# Mutations in a minibinder against an MftR C-terminal domain-containing protein

The target was an MftR C-terminal domain-containing protein from Streptomyces.

Target sequence: MPGWCPCGAWAAPGWADWTALRRSLDVVIGSYHQDPAEALATTRLIMSTPALCSRQREKQHSWRPLLVRALADRADPPRAGTVALSVKAAAALECLNIALDHWLVSEGESDLVGLLDEAFAALTLP

Starting binder: GPPLSPEERKARFERIRAGVREWRAKNPGKKSPFIAYLKTAPAGPPSPNEPPPRFPDDPDVEAA

Backbone model:
Amino acid sequence: MPGWCPCGAWAAPGWADWTALRRSLDVVIGSYHQDPAEALATTRLIMSTPALCSRQREKQHSWRPLLVRALADRADPPRAGTVALSVKAAAALECLNIALDHWLVSEGESDLVGLLDEAFAALTLP
Amino acid sequence: GPPLSPEERKARFERIRAGVREWRAKNPGKKSPFIAYLKTAPAGPPSPNEPPPRFPDDPDVEAA
Repeated sequence: MPGWCPCGAWAAPGWADWTALRRSLDVVIGSYHQDPAEALATTRLIMSTPALCSRQREKQHSWRPLLVRALADRADPPRAGTVALSVKAAAALECLNIALDHWLVSEGESDLVGLLDEAFAALTLP
Repeated sequence: GPPLSPEERKARFERIRAGVREWRAKNPGKKSPFIAYLKTAPAGPPSPNEPPPRFPDDPDVEAA
């Protein structure tokens, strides 16, 4: 069965950057788990308000070089920034955005952790 | 490993939020704690007994 993280795949060396990105996003979604109603109201406002949505996208774009540097620095000595690291950073943020879109459609009833896992798993589907 | 129970997941997220509060107190004016965590994030699946998130305290990472 293909998937982002079949049983045991999270520890495989080829997936370390992806699993670190997935784990870092638990920091983002932890507050959604604590107070889902407040998080839902805030997220719905941002997504339904073009100026706020645009600012959120600009903010995510500004995060990409910082994410690339953090990924590169996971190695000792640090790696150079690469196209591949940029793609991984951008894809992780888009997985978060798409998981939140589906979570909003469900009016917060779907499991956001599960949606984010599904989004990451899709990166490995044929 | 097996998925975390709802109680284990809630406890894990509470530990993460506590780590974020501590990091924010030490790093006023900085944003995006998830980026700071990314440098040290473990590469394995979450577990009920995993330690709280370790945020970097290396001056080079804090300057970035």

All structures and binding outcomes described here were predicted by computation, and none was measured in an experiment.

1. The first trial combined S32M, F34V and A41Y, and the design ranked far below its parent, the starting binder. No reliable binding mode emerged. In the parent, S32 hydrogen-bonded to target W63, loop residue A41 lay against target A20, and F34, in the binder's second helix, nestled among target S24, L25, V27, V28, W63, L67 and L93. Valine may have underfilled this largely hydrophobic pocket, but the other mutations could also have contributed.

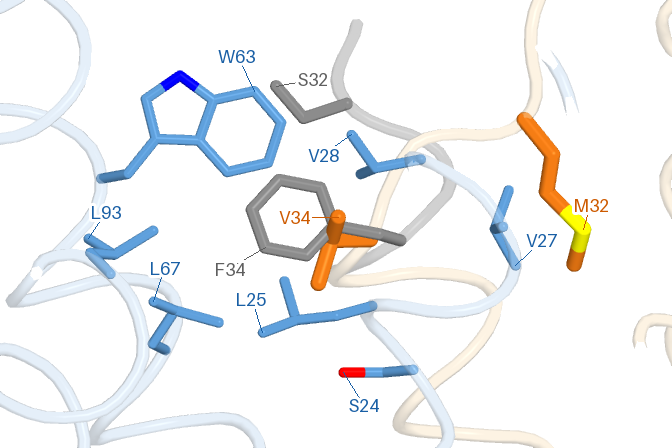
F34V and S32M near target V27, V28, W63 and L93, with old side chains in gray, new ones in orange and target residues in blue. The close-ups each come from a single predicted structure, whose polar contacts are dashed; the text counts only contacts that most of the models share.

2. F13Q, in the first helix, decreased predicted affinity. The phenylalanine had covered target D26, I29, G30, H33 and V113, whereas glutamine made only a hydrogen bond to H33. Binder R9 also lost contact with target V113. A polar bond was apparently a poor exchange for broad aromatic packing.

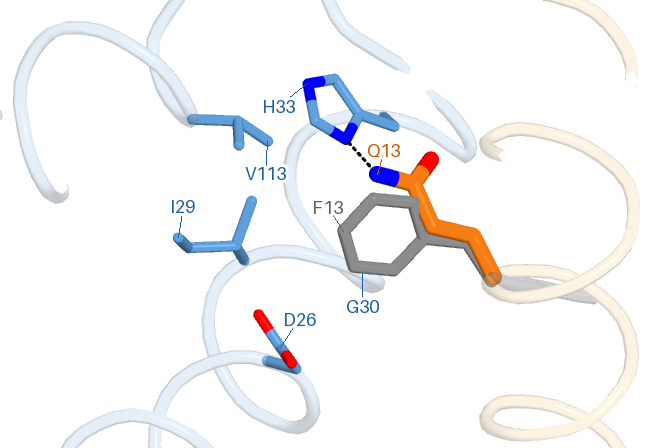
F13Q with target D26, I29, G30, H33 and V113.

3. I35W, in the second helix, was predicted to destabilize the complex. Isoleucine had rested on target W63, L66 and L67, and tryptophan no longer reached L67. Binder S32 lost its hydrogen bond to target W63, while binder P33 and F34 parted from target V27 and L93, respectively. The bulky indole probably disturbed the seating of its neighbors.

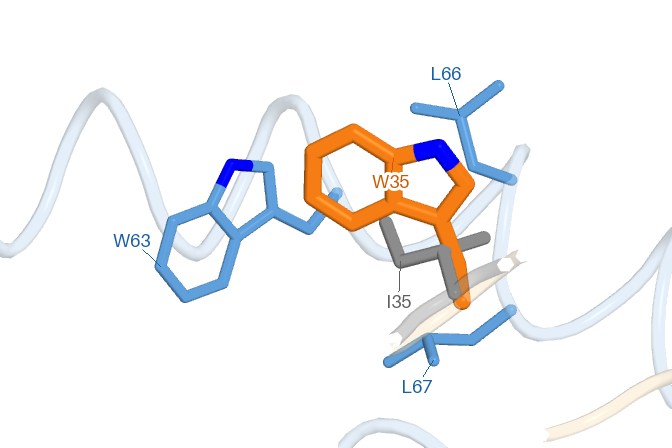
I35W with target W63, L66 and L67.

4. With I35S, predicted affinity was essentially unchanged, and the parent was retained. Serine still touched target L66 and L67 but not W63. The bond from binder S32 to target W63 and the contact of binder F34 with target V27 disappeared, while binder V20 and A41 gained contacts with target V27 and S24, respectively. Position 35 seemed to tolerate a small side chain better than a very large one.

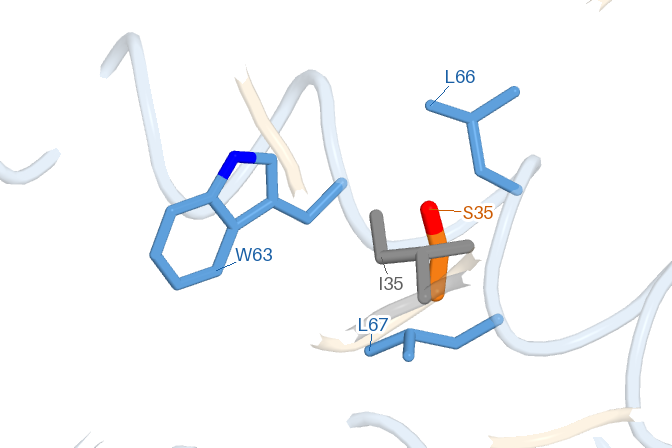
I35S beside target W63, L66 and L67.

5. The loop mutations P42E, G44E and P45K together lowered the ranking. Both glutamates hydrogen-bonded to target R23 through their backbones, as G44 already had, but neither formed a salt bridge with it. K45 merely grazed that arginine and gave up the proline's contact with target W10, and binder A43 lost its backbone bond to target T19. Removing the prolines may have loosened the loop, although no mutation was tested separately.

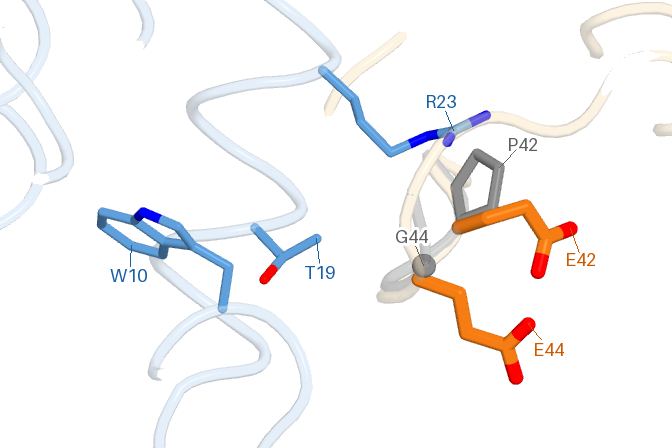
P42E and G44E with target W10, T19 and R23.

6. A design carrying I16F, R17E and F34A ranked far lower, and its position on the target could not be modelled with confidence. In the parent's first helix, I16 had touched target V27, and R17 had lain along target G30 and Q34. Alanine at position 34 would leave the hydrophobic pocket mostly empty, a plausible cause that could not be separated from the other changes.

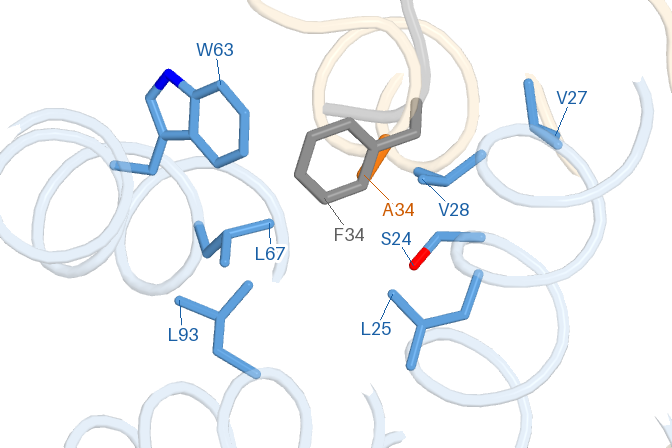
F34A with target S24, L25, V27, V28, W63, L67 and L93.

7. Y37Q alone caused a large decrease in predicted affinity, leaving no dependable model of the complex. The tyrosine, one helical turn from binder F34, had lain across target R23, S24 and V27. Its flat ring probably supplied a packing surface that flexible, polar glutamine could not replace.

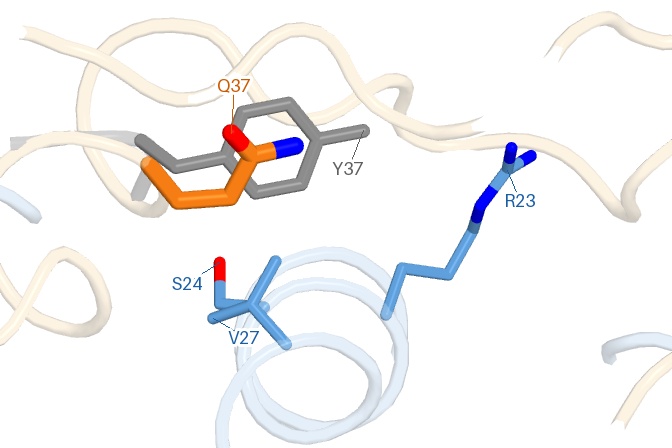
Y37Q with target R23, S24 and V27.

8. R17L ranked about level with the parent and was not carried forward. Leucine touched target G30 and Q34 just as arginine had, suggesting that the positive charge contributed little there.

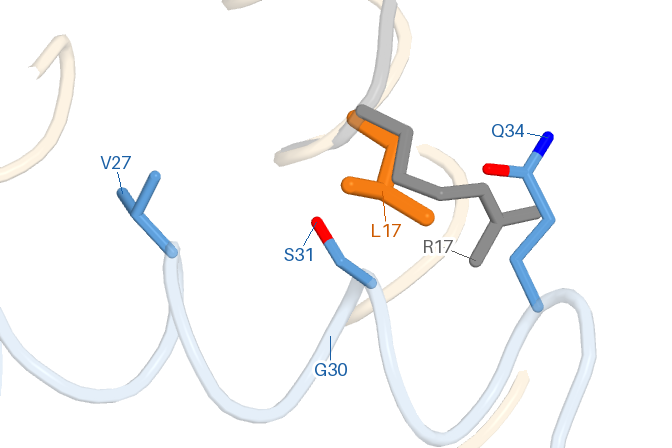
R17L with target V27, G30, S31 and Q34.

9. Predicted affinity decreased with F34I. Isoleucine retained the contacts with target S24, L25, V27, V28 and W63 but fell short of L67 and L93. Elsewhere, binder V20 met target V27, and binder K39 shifted from target D73 to A70. This isolated mutation suggested that hydrophobicity was not enough and that the pocket favored the reach of the phenyl ring.

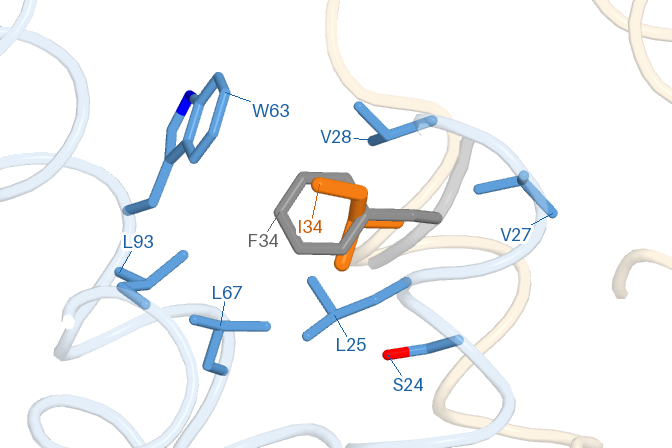
F34I with target V28, W63, L67, L93 and neighboring residues.

10. R17N, S32A and A64I were jointly predicted to stabilize the complex, and this design became the parent. N17 stayed against target G30 and hydrogen-bonded to its backbone, though it no longer reached Q34. A32 replaced the serine's hydrogen bond to target W63 with nonpolar contact. At the binder's C terminus, alanine had brushed target L66, and I64 made no persistent contact. Binder A43 lost contact with target A16. Either the new bond or the packing against tryptophan could have helped, but neither was isolated.

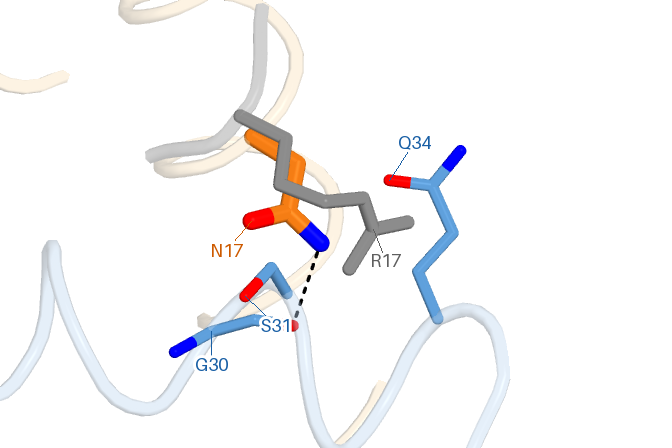
R17N with target G30, S31 and Q34.

11. L38R ranked far below the new parent, and the binder adopted a different pose. In the second helix, leucine had sat among target A20, L21, S24, L67, A70 and L71, with its backbone bonded to target R74. Arginine retained none of this and instead made a backbone hydrogen bond to target W63. The cost of burying a charge in so nonpolar a pocket probably drove the rearrangement.

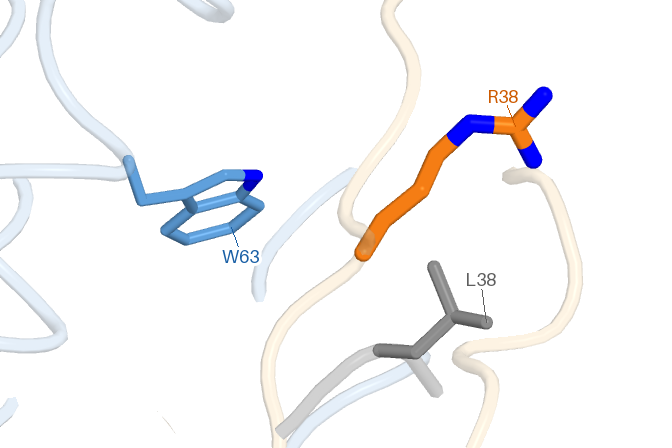
L38R with target W63, the old binder superimposed on the new pose.

12. Combining F13L, N17R and G44P sharply decreased predicted affinity. L13 touched target D26 and H33 but lost the phenylalanine's contacts with I29, G30 and V113. R17 kept the bond to the target G30 backbone and regained Q34, while P44 preserved the backbone bond to target R23. Binder P42 added a backbone bond to that arginine, and binder V20 met target V27. Reduced coverage at position 13 was the clearest loss, consistent with trial 2, but its share of the effect remained unknown.

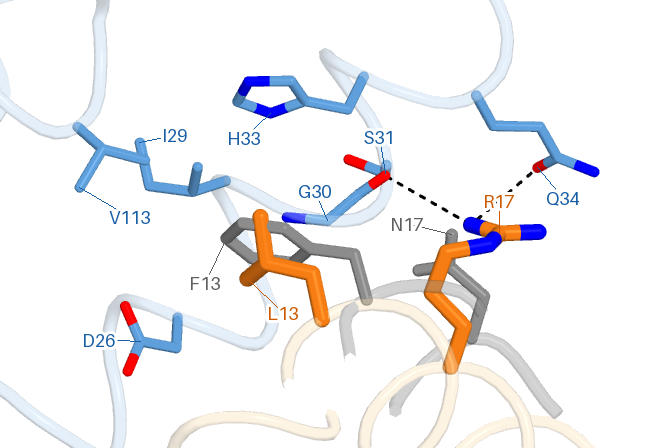
F13L and N17R with target D26, I29, G30, H33, Q34 and V113.

13. The set I35V, Y37M and P45D was predicted to destabilize the complex. V35 kept target L66 and L67 but lost W63, and M37 kept target S24 and V27 but lost R23. D45 left target W10 for C7 and G8, hydrogen-bonding to the G8 backbone. Although binder V20 gained contact with target V27, target R23 lost both its bond to the binder G44 backbone and its salt bridge with binder E50. Since serine had been tolerated at position 35, the weakened contacts around target R23 seemed the likelier explanation.

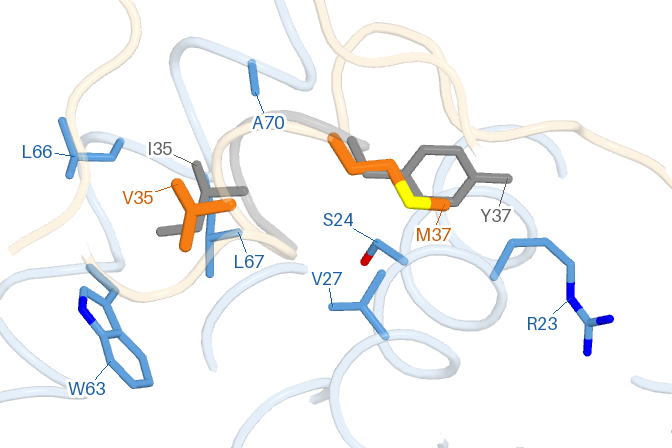
I35V and Y37M with target R23, S24, V27, W63, L66 and L67.

14. G44A increased predicted affinity and was carried into the next parent. The backbone hydrogen bond to target R23 persisted, and binder A43 recovered its contact with target A16. The added methyl group made no evident contact of its own, so it may have acted by restricting the loop to a shape suited to the target.

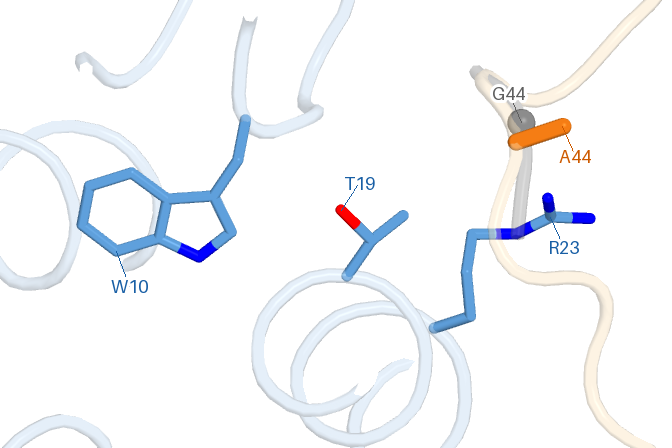
G44A with target W10, T19 and R23.

15. L38F lowered the ranking. Phenylalanine retained all of the leucine's contacts, including the backbone bond to target R74, and also pressed against that arginine. The contacts therefore did not explain the decrease, though the larger, rigid ring may have fitted the pocket less comfortably.

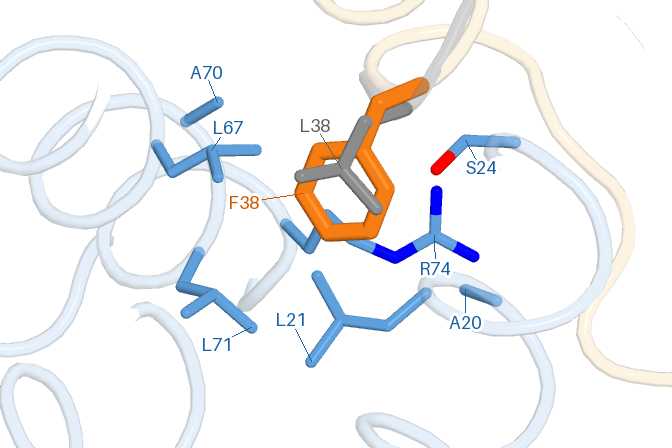
L38F with target A20, L21, S24, L67, A70, L71 and R74.

16. R12Y, in the first helix, was predicted to stabilize the complex and gave the new parent. Arginine had formed a salt bridge with target D26 but also lay close to the positively charged target R23. Tyrosine hydrogen-bonded to both and leaned against D26, which lost a contact with binder I16. A neutral hydroxyl can both donate and accept hydrogen bonds, so it probably suited these oppositely charged neighbors while removing the repulsion.

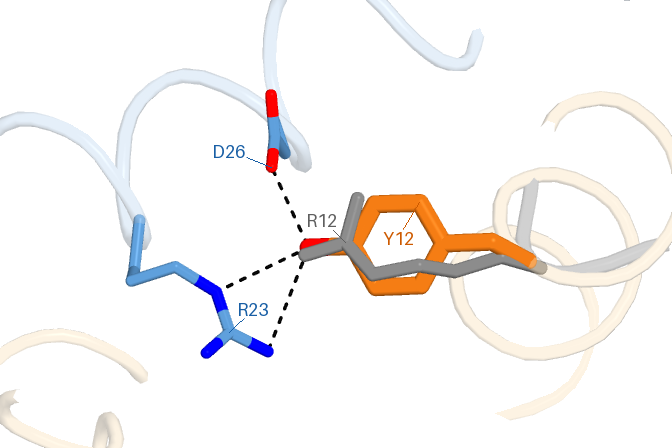
R12Y with target R23 and D26.

17. Introducing A41L decreased predicted affinity. Leucine still touched target A20, but the backbone bond from this position to target R74 was lost. Binder L38 also lost its bond to target R74 and its contact with L67, and binder Y12 no longer bonded to target R23. Binder K39 gained a contact with target A70. The larger side chain may have pushed the end of the second helix away from the target.

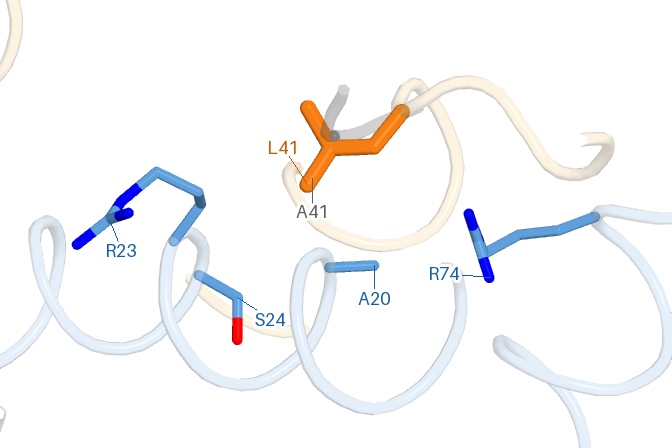
A41L with target A20, R23, S24 and R74.

The best design was that of trial 16, carrying R12Y, R17N, S32A, G44A and A64I. It ranked far above the starting binder, and its interface was predicted with confidence.

Final binder: GPPLSPEERKAYFERINAGVREWRAKNPGKKAPFIAYLKTAPAAPPSPNEPPPRFPDDPDVEAI

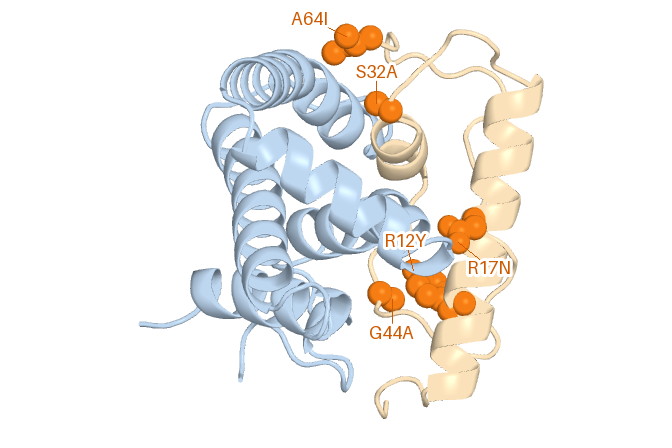
The final complex, with the target in pale blue, the binder in pale orange and side chains that differ from the start as orange spheres.

Overall, the predictions favored a binder anchored by well-fitted hydrophobic side chains. In the second helix, these were phenylalanine at position 34 reaching target L67 and L93, tyrosine at 37 across target R23, S24 and V27, and leucine at 38 in the pocket lined by target L21, L67 and L71. In the first helix, phenylalanine at 13 covered the patch around target I29 and V113.

Around this core, the predictions favored tyrosine at binder position 12, bridging target R23 and D26, and alanine at 41 and 44, with backbone bonds to target R74 and R23, respectively. Binder position 17 accepted varied side chains, and 35 accepted serine as well as isoleucine. Binder N17, A32 and I64 were supported only as a group.

The predictions disfavored glutamine in place of the rings at binder positions 13 and 37, a shorter side chain at 34, arginine or phenylalanine at 38, and added bulk at 35 or 41. Combinations that replaced binder P45 also ranked lower, so the safer choice was to keep the proline-rich loop beside target W10 and R23.